# Minibinder design against a Chloroflexota PIN domain-containing protein

Target sequence: MVKYLLDTPLLGELVRAHSDDWLTRWMDAFYEDEICLSALTIGEITKSIESETDLGRKEELYRWLNEELLVRFHGRVIPLDMEILMEWGRVSAECEAKGKPISALDGLIAATVRARGLVLITYNREIYSEAGIEVSDPWQG

Starting binder (66 residues): MRRRRPVDPRARRRAQRFLDELQRQYANGDGGAITPDDLHFFAFMVFLSGDYEIAREFLRFARRLR

This is the structural model for those sequences.
Amino acid sequence: MVKYLLDTPLLGELVRAHSDDWLTRWMDAFYEDEICLSALTIGEITKSIESETDLGRKEELYRWLNEELLVRFHGRVIPLDMEILMEWGRVSAECEAKGKPISALDGLIAATVRARGLVLITYNREIYSEAGIEVSDPWQG
Amino acid sequence: MRRRRPVDPRARRRAQRFLDELQRQYANGDGGAITPDDLHFFAFMVFLSGDYEIAREFLRFARRLR
């Protein structure tokens, strides 16, 4: 049963954290079959592949997405359905009322977490401080 | 105690070939278009595929470009 939603920019934050033990901490904290992705994350990956100007590299990255990543995460990619979109409206309004509006994309992540009873794995705890979600960041504590 | 899902050997070989080719291009001066952001993205793809060791190698490569 999935328990955690992985925030898309996580690896960029790991590089900035200067930690050589990030893999050990990841492995101690999480089991892969507990991890899910948002369909938004697949969209962000597609955007990055389309930005690639080298056609051979683009073709290889699409092969990777379709033959490795999506196969490995089969059944663990969460679509944006009606329930999540309604929750997005609630999250957005709540954050605005608290004086800390949330971006559309971050709000959709928070809504996915809330609608599905998940925990968000992210370095960006502050972004979600008023979104009413549980966050896990085992690298910062 | 739960076990980690094993790395698929075919996925490992694909990731390793991709990394080796990028490193060869960089060493030969052919890889001038490769950026740290590109390598971070490739590391993320490999990480999601479950090969944390190869993902780490992409991140180390990105540090050398900085």

The site was largely helical. It offered hydrophobic target residues, including Trp22, Trp26, Ile45, Leu61 and Trp64, alongside charged ones such as Glu60, Glu68 and Arg72. The binder met it with an arginine-rich N-terminal loop and three helices.

All structures and binding outcomes here were predicted, not measured. Each candidate was built on and compared with the reference, the best design up to that point.

## Candidate 1

Arg56Ala left the binder with stronger predicted binding. In binder helix 3, the arginine had rested against target Leu23, whereas the alanine packed on target Trp22. A small nonpolar side chain probably suited this hydrophobic patch better than a long, charged one. This candidate became the reference.

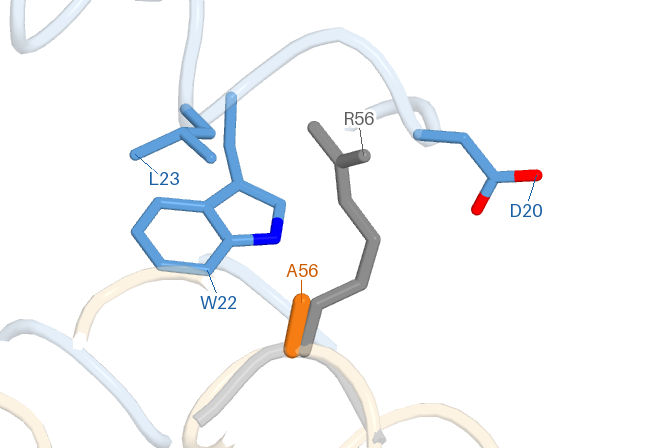
Arg56Ala near target Asp20, Trp22 and Leu23, with the old side chain gray, the new one orange and target residues blue. Each close-up shows one of several predicted models, with close polar atoms joined by dashes; the discussion ignores those that don't recur across predictions.

## Candidate 2

Met1Ile, Arg3Trp and Arg4Met were expected to weaken the complex greatly. In the binder's N-terminal loop, Arg4 had packed on target Met27, Arg3 had grazed target Tyr31, and Met1 had made no lasting contact. The new complex could not be modelled with confidence, so the cause remained unclear.

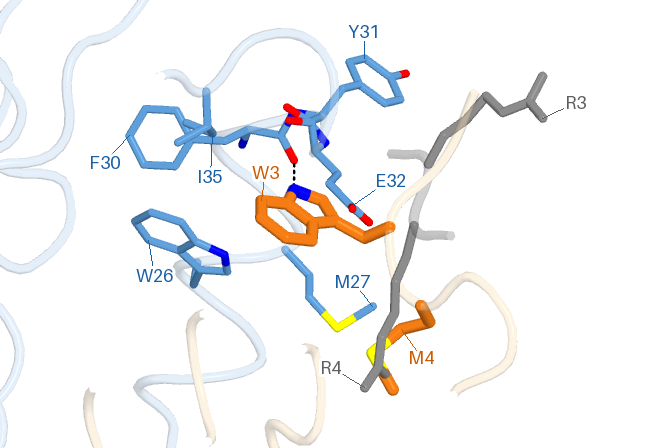
Arg3Trp and Arg4Met near target Met27, Tyr31 and Glu32.

## Candidate 3

Relative to the reference, Arg2Tyr, Arg5Gln, Phe47Ile and Leu59Ile seemed to strongly disfavor predicted complex formation. Binder Phe47, in helix 2, had touched target Leu11, Trp22 and Trp26, and binder Leu59 had touched target Leu11, Val15 and Trp22. Each isoleucine reached only Trp22, suggesting a poorly filled hydrophobic patch. The binder's loop also lost packing on target Tyr31 and Arg72.

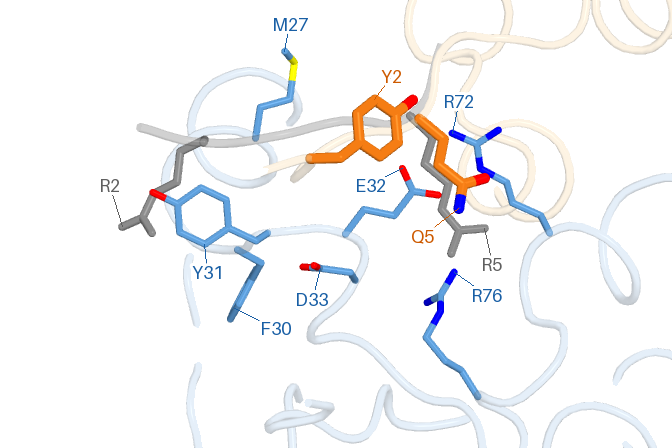
Arg5Gln and Arg2Tyr near target Tyr31, Glu32, Asp33 and Arg72.

## Candidate 4

Once Arg5His, Phe18Tyr and Val46Met were introduced, predicted binding became much weaker. Binder His5 made backbone hydrogen bonds with target Glu32 and Arg72 but lacked the arginine's packing on Arg72. Binder Met46 still touched target Trp64, but Tyr18 and Arg14 in helix 1 no longer did, and Arg14 lost its salt bridge to target Glu67. The added bulk may have displaced that helix.

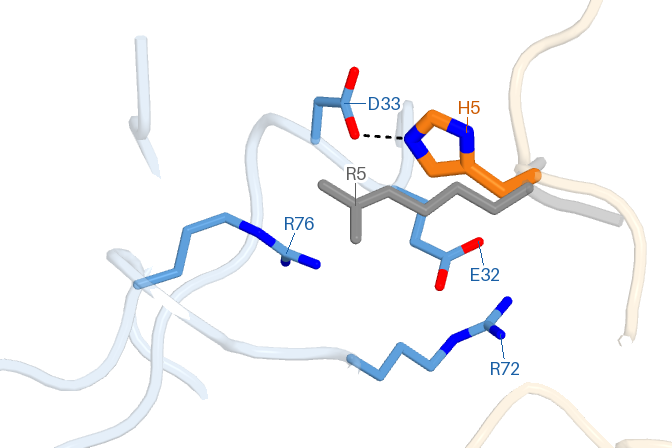
Arg5His near target Glu32, Asp33, Arg72 and Arg76.

## Candidate 5

According to the prediction, Arg3Met, Arg4Leu and Phe44Gln made the binder worse at holding the target. In helix 2, binder Gln44 hydrogen-bonded to the backbone of target Thr8 but gave up the phenylalanine's packing on target Thr41 and Ile45. Binder Leu4 gained contacts, while Arg5 lost its hydrogen bond to the target Arg72 backbone. Placing an amide beside target Leu11 may have been costly, though no replacement was isolated.

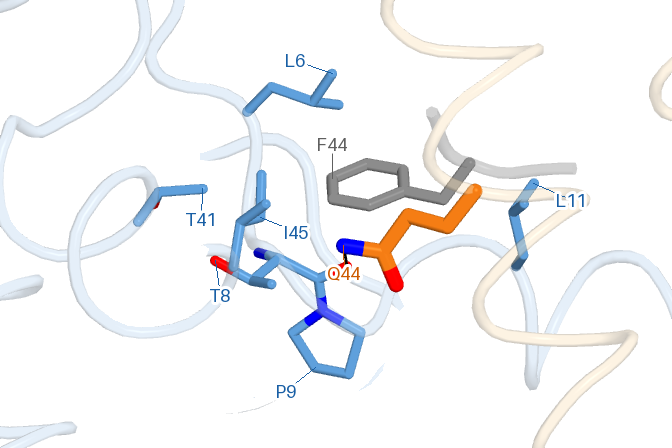
Phe44Gln near target Thr8, Leu11, Thr41 and Ile45.

## Candidate 6

Arg3Lys, Arg14Gln and Phe18Ser left the binder far weaker in the prediction. Binder Arg14 had formed salt bridges with target Glu60, Glu67 and Glu68, which neutral glutamine could not reproduce. Binder Ser18 hydrogen-bonded to target Glu60 but lost the ring's packing on target Arg57. These helix 1 losses probably outweighed the new contact between binder Lys3 and target Tyr31.

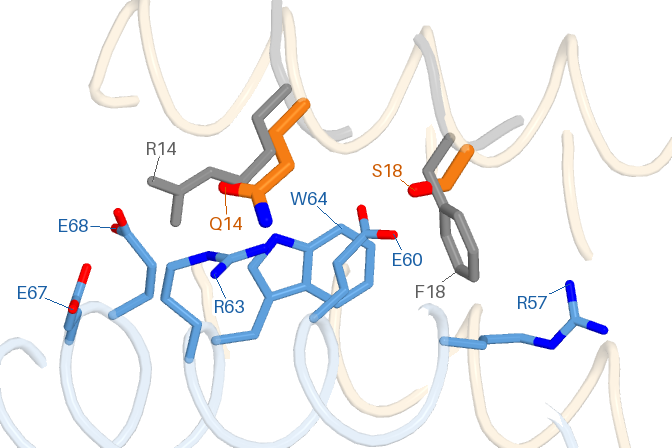
Arg14Gln and Phe18Ser near target Arg57, Glu60, Trp64, Glu67 and Glu68.

## Candidate 7

Arg5Glu, Pro6Asp, Phe41Leu and Ser49Ile were expected to weaken the complex. In helix 2, binder Leu41 kept target Ser48, Ile49 and Leu61 but fell short of Ile45. Binder Glu5 lost the packing on target Arg72 and brought negative charge near target Glu32. Binder Ile49 added packing on target Glu68, Leu69 and Arg72, evidently too little to compensate.

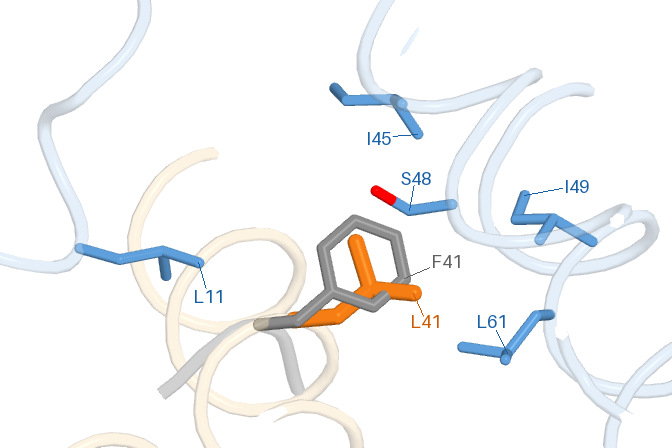
Phe41Leu near target Ile45, Ser48, Ile49 and Leu61.

## Candidate 8

Arg2Ala seemed to leave predicted complex formation essentially unaffected. The binder's arginine had packed on target Tyr31, which the alanine only brushed, so that contact apparently contributed little. The reference was retained.

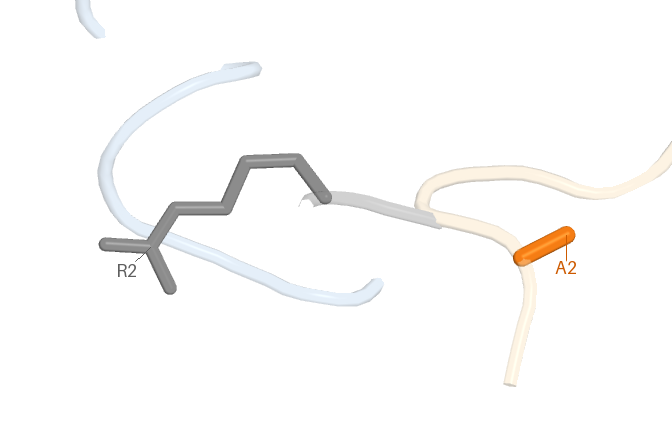
Arg2Ala with the old binder laid onto the new pose and no target residue close enough to draw.

## Candidate 9

With Ala15Trp, Phe42Trp, Phe44Trp and Met45Trp in place, the binder was predicted to bind much more weakly. Binder Trp15 added a hydrogen bond to target Glu68, and Trp42 kept the old contacts. However, binder Trp44 lost target Leu11 and Thr41, and both Trp45 and Val46 lost target Trp64. So many large rings probably crowded the interface.

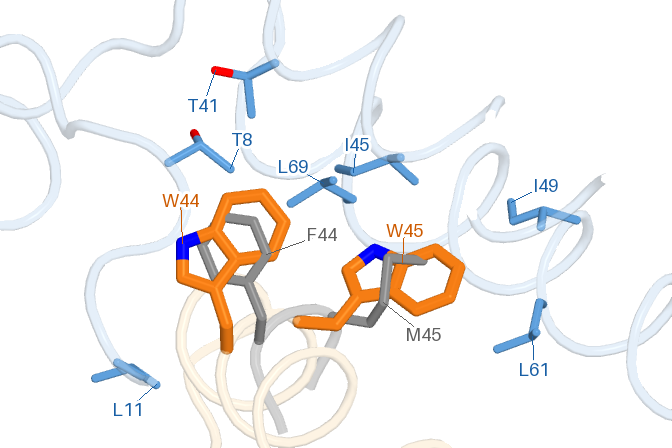
Met45Trp and Phe44Trp near target Thr8, Leu11, Ile45, Ile49 and Leu61.

## Candidate 10

Ala15Pro, Phe41Trp, Tyr52Leu and Glu53Lys made the binder far worse at holding the target, according to the prediction. The pose changed. Binder residue 41 moved from around target Ile45 to Trp26, Arg72 and Phe73, while binder residue 52 left target Trp26 for Leu61. A proline within helix 1 or an oversized ring at 41 could have upset the original fit.

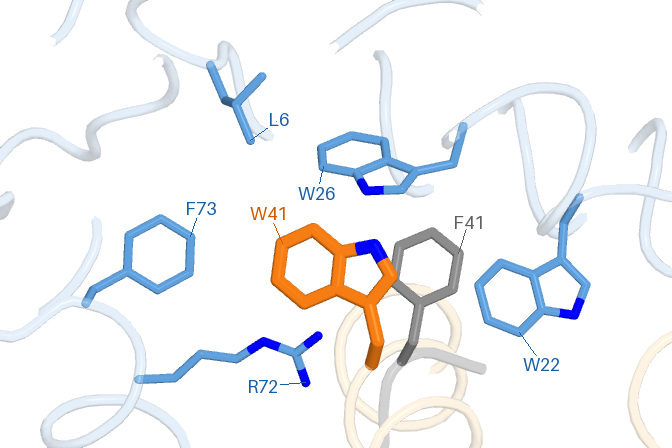
Phe41Trp near target Trp26, Arg72 and Phe73, with the old binder laid onto the new pose.

## Candidate 11

Met1Phe, Arg3Gln and Arg14Ile left the binder with far weaker predicted affinity. Binder Ile14 still packed on target Trp64 but could not form salt bridges. Binder Arg17 picked up target Glu60, and both new loop residues packed on target Tyr31, without rescuing the design. As in candidate 6, losing the charge at binder position 14 was a likely cause.

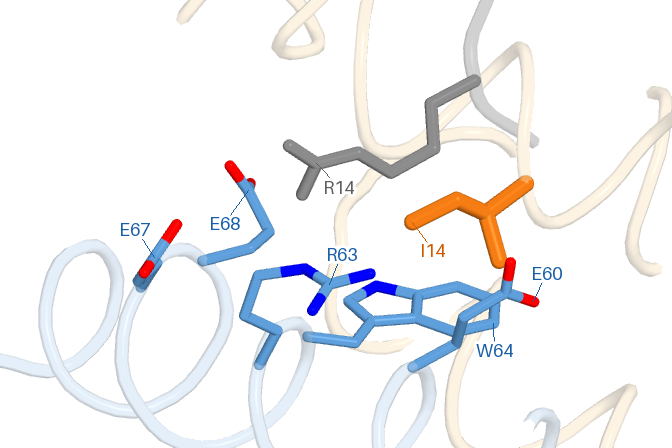
Arg14Ile near target Glu60, Trp64, Glu67 and Glu68.

## Candidate 12

Arg2Lys was expected to leave the complex about as stable as before. The binder's lysine kept the charge but only skimmed target Tyr31. Like the alanine earlier, it suggested a tolerant position, and it was not adopted here.

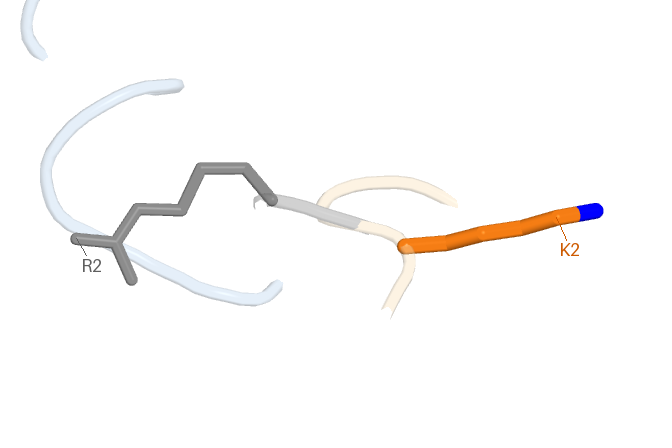
Arg2Lys with the old binder laid onto the new pose and no target residue near enough to show.

## Candidate 13

Compared with the reference, Phe47Trp seemed to strongly disfavor complex formation in the model. The binder's larger ring kept target Trp26 but exchanged Leu11 and Trp22 for Leu6 and Leu23. Binder Phe18, Phe44 and Leu48 each lost packing too. This lone replacement suggested a pocket sized for phenylalanine, where extra bulk shifted the surrounding interface.

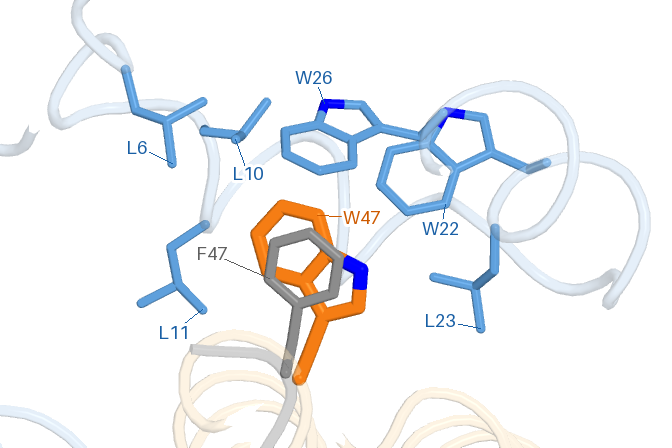
Phe47Trp near target Leu6, Leu11, Trp22, Leu23 and Trp26.

## Candidate 14

Once Arg63Val was introduced, the binder's predicted affinity fell. Late in binder helix 3, the arginine had only grazed target Val15 and Asp20, and the valine made no lasting contact. Such light contacts did not explain the result well. Lost attraction to target Asp20 or valine's poor helix propensity may have contributed.

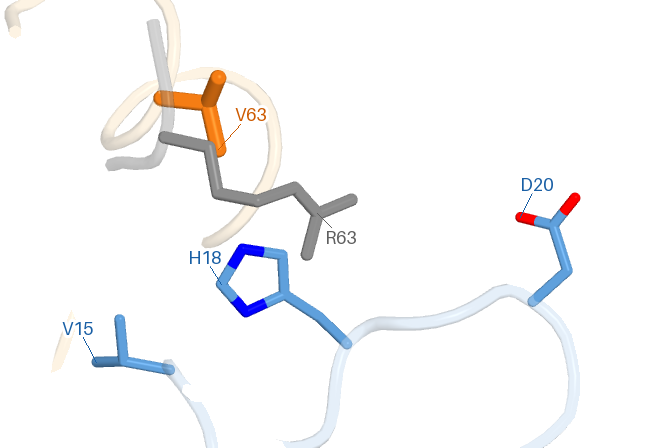
Arg63Val near target Val15, His18 and Asp20.

## Candidate 15

According to the prediction, Phe41Tyr, Phe44Met, Phe47Tyr and Arg63Lys made the binder much worse at holding the target. The helix 2 phenylalanines had covered hydrophobic target residues including Leu11, Trp22 and Ile45. No reliable pose emerged, so new contacts could not be assessed. Burying a hydroxyl at binder position 47 was one possible cost.

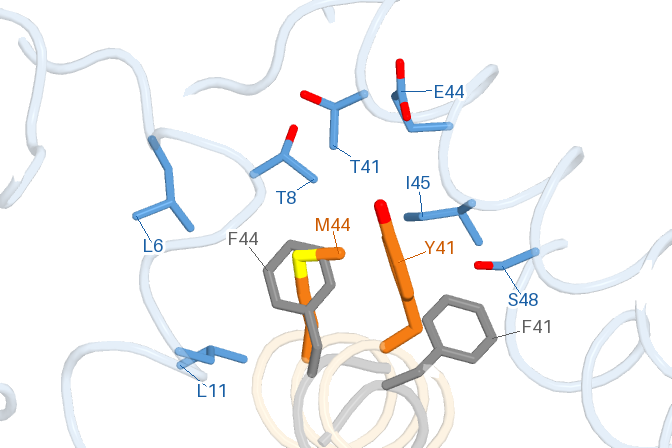
Phe41Tyr and Phe44Met near target Thr8, Leu11, Ile45 and Ser48.

## Candidate 16

Gln23Glu, Ile34Pro and Phe42Tyr left the binder stronger in the prediction. Binder Tyr42 kept the packing on target Arg57 and Leu61 and added a hydrogen bond to target Glu52, a good match for this partly polar edge. Binder Glu23 and Pro34 made no lasting contact, but the Gly32 backbone now bonded to target Arg57, perhaps because proline stiffened that loop. The replacements could not be credited separately, and all entered the new reference.

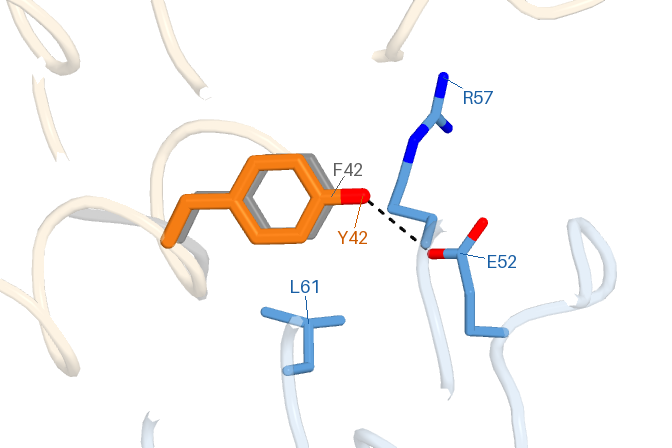
Phe42Tyr near target Glu52, Arg57 and Leu61.

## Candidate 17

Arg2Lys, Arg12His, Phe44Ala and Val46Ala were expected to strengthen the complex. Binder Lys2 lay along target residues Asp28 to Tyr31, giving up a salt bridge to target Glu34, and His12 stayed out of contact. Binder Ala44 lost all the phenylalanine's packing, while Ala46 still touched target Trp64, now joined by binder Phe58. Smaller, helix-favoring side chains may have let helix 2 settle better, although none was tested alone. This candidate became the reference.

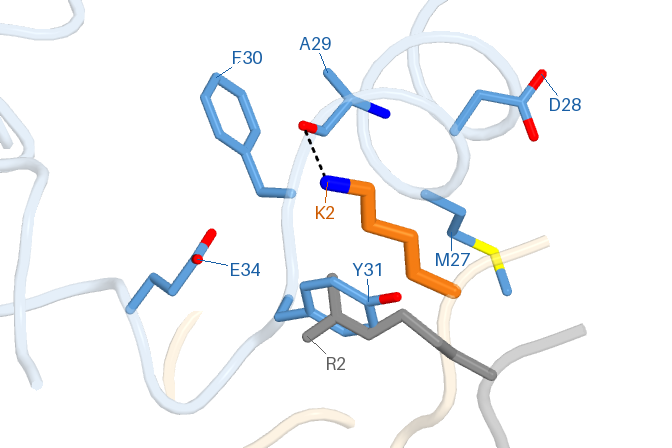
Arg2Lys near target Asp28, Ala29, Phe30, Tyr31 and Glu34, with the old binder laid onto the new pose.

## Candidate 18

Relative to the reference, Arg3Asn, His40Gln, Phe41Tyr and Tyr52Leu seemed to make little difference to predicted complex formation. Binder Tyr41 hydrogen-bonded to target Glu52 and the Ser48 backbone but lost Ile45, and binder Gln40 reached target Gly12 and Val15. Binder Leu52 kept its packing without the hydrogen bond to target Trp26. Gains and losses may have cancelled, and the reference stayed.

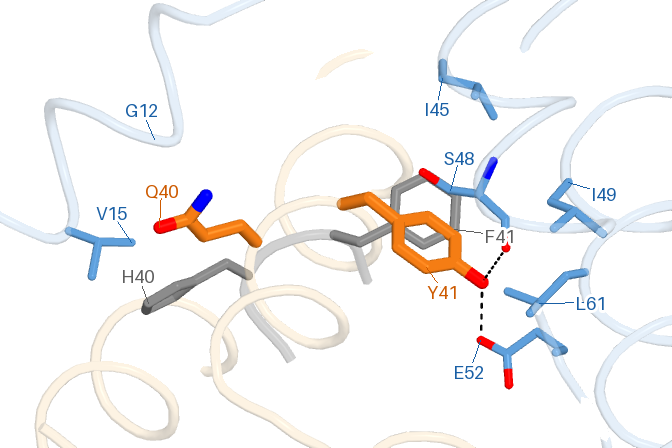
Phe41Tyr and His40Gln near target Gly12, Val15, Ile45, Ser48 and Glu52.

## Candidate 19

After Lys2Leu, Arg3Gln, Arg5Asn and Tyr42Trp were introduced, predicted binding became weaker. Binder Leu2 withdrew from the stretch around target Tyr31, and Asn5 lost the salt bridge to target Glu32 and the packing on target Arg72. Binder Trp42 packed on target Arg57 and Leu61 without bonding to Glu52. The missing polar contacts were a plausible cause.

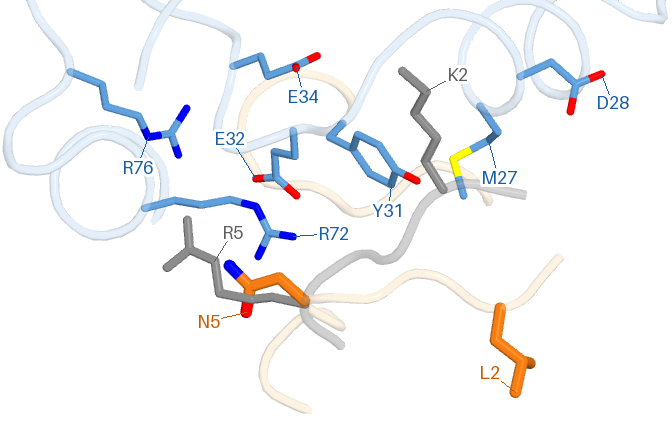
Arg5Asn and Lys2Leu near target Met27, Tyr31, Glu32 and Arg72.

## The best design

Candidate 17 was the best overall, with a confidently modelled interface and far better predicted binding than the start. It carried Arg2Lys, Arg12His, Gln23Glu, Ile34Pro, Phe42Tyr, Phe44Ala, Val46Ala and Arg56Ala.

Final sequence: MKRRRPVDPRAHRRAQRFLDELERQYANGDGGAPTPDDLHFYAAMAFLSGDYEIAAEFLRFARRLR

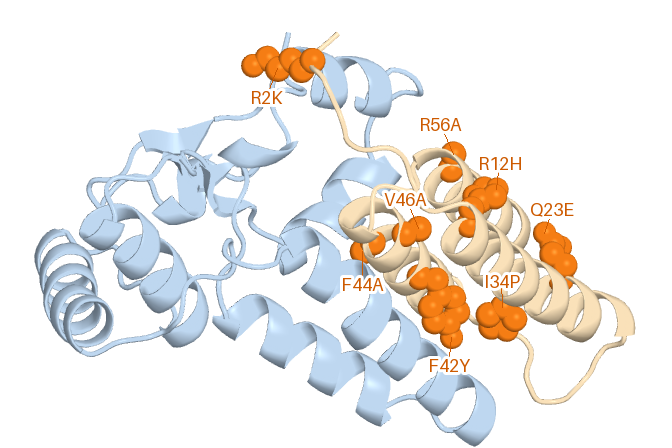
The final complex, with the target pale blue, the binder pale orange and side chains that differ from the start as orange spheres.

## What the target wants from a binder

The predictions favored a closely fitted hydrophobic core. Binder Phe47 sat against target Leu11, Trp22 and Trp26, Phe41 against target Ile45, Ile49 and Leu61, and Phe18 against target Arg57 and Trp64. Binder Met45, Leu48 and Tyr52 extended that surface. Alanine was favored at binder position 56 and, as part of a group, at 44 and 46.

Around the core, the predictions favored binder Arg14 facing target Glu68, Arg5 reaching target Glu32 and Arg72, and Tyr42 bonding to target Glu52. That evidence came from combined replacements, whereas binder Arg63 beat valine in a direct comparison. Binder position 2 accepted alanine or lysine.

The predictions argued against adding tryptophans to helix 2, most clearly at position 47, against proline in helix 1, and against removing the positive charge at binder positions 5 and 14.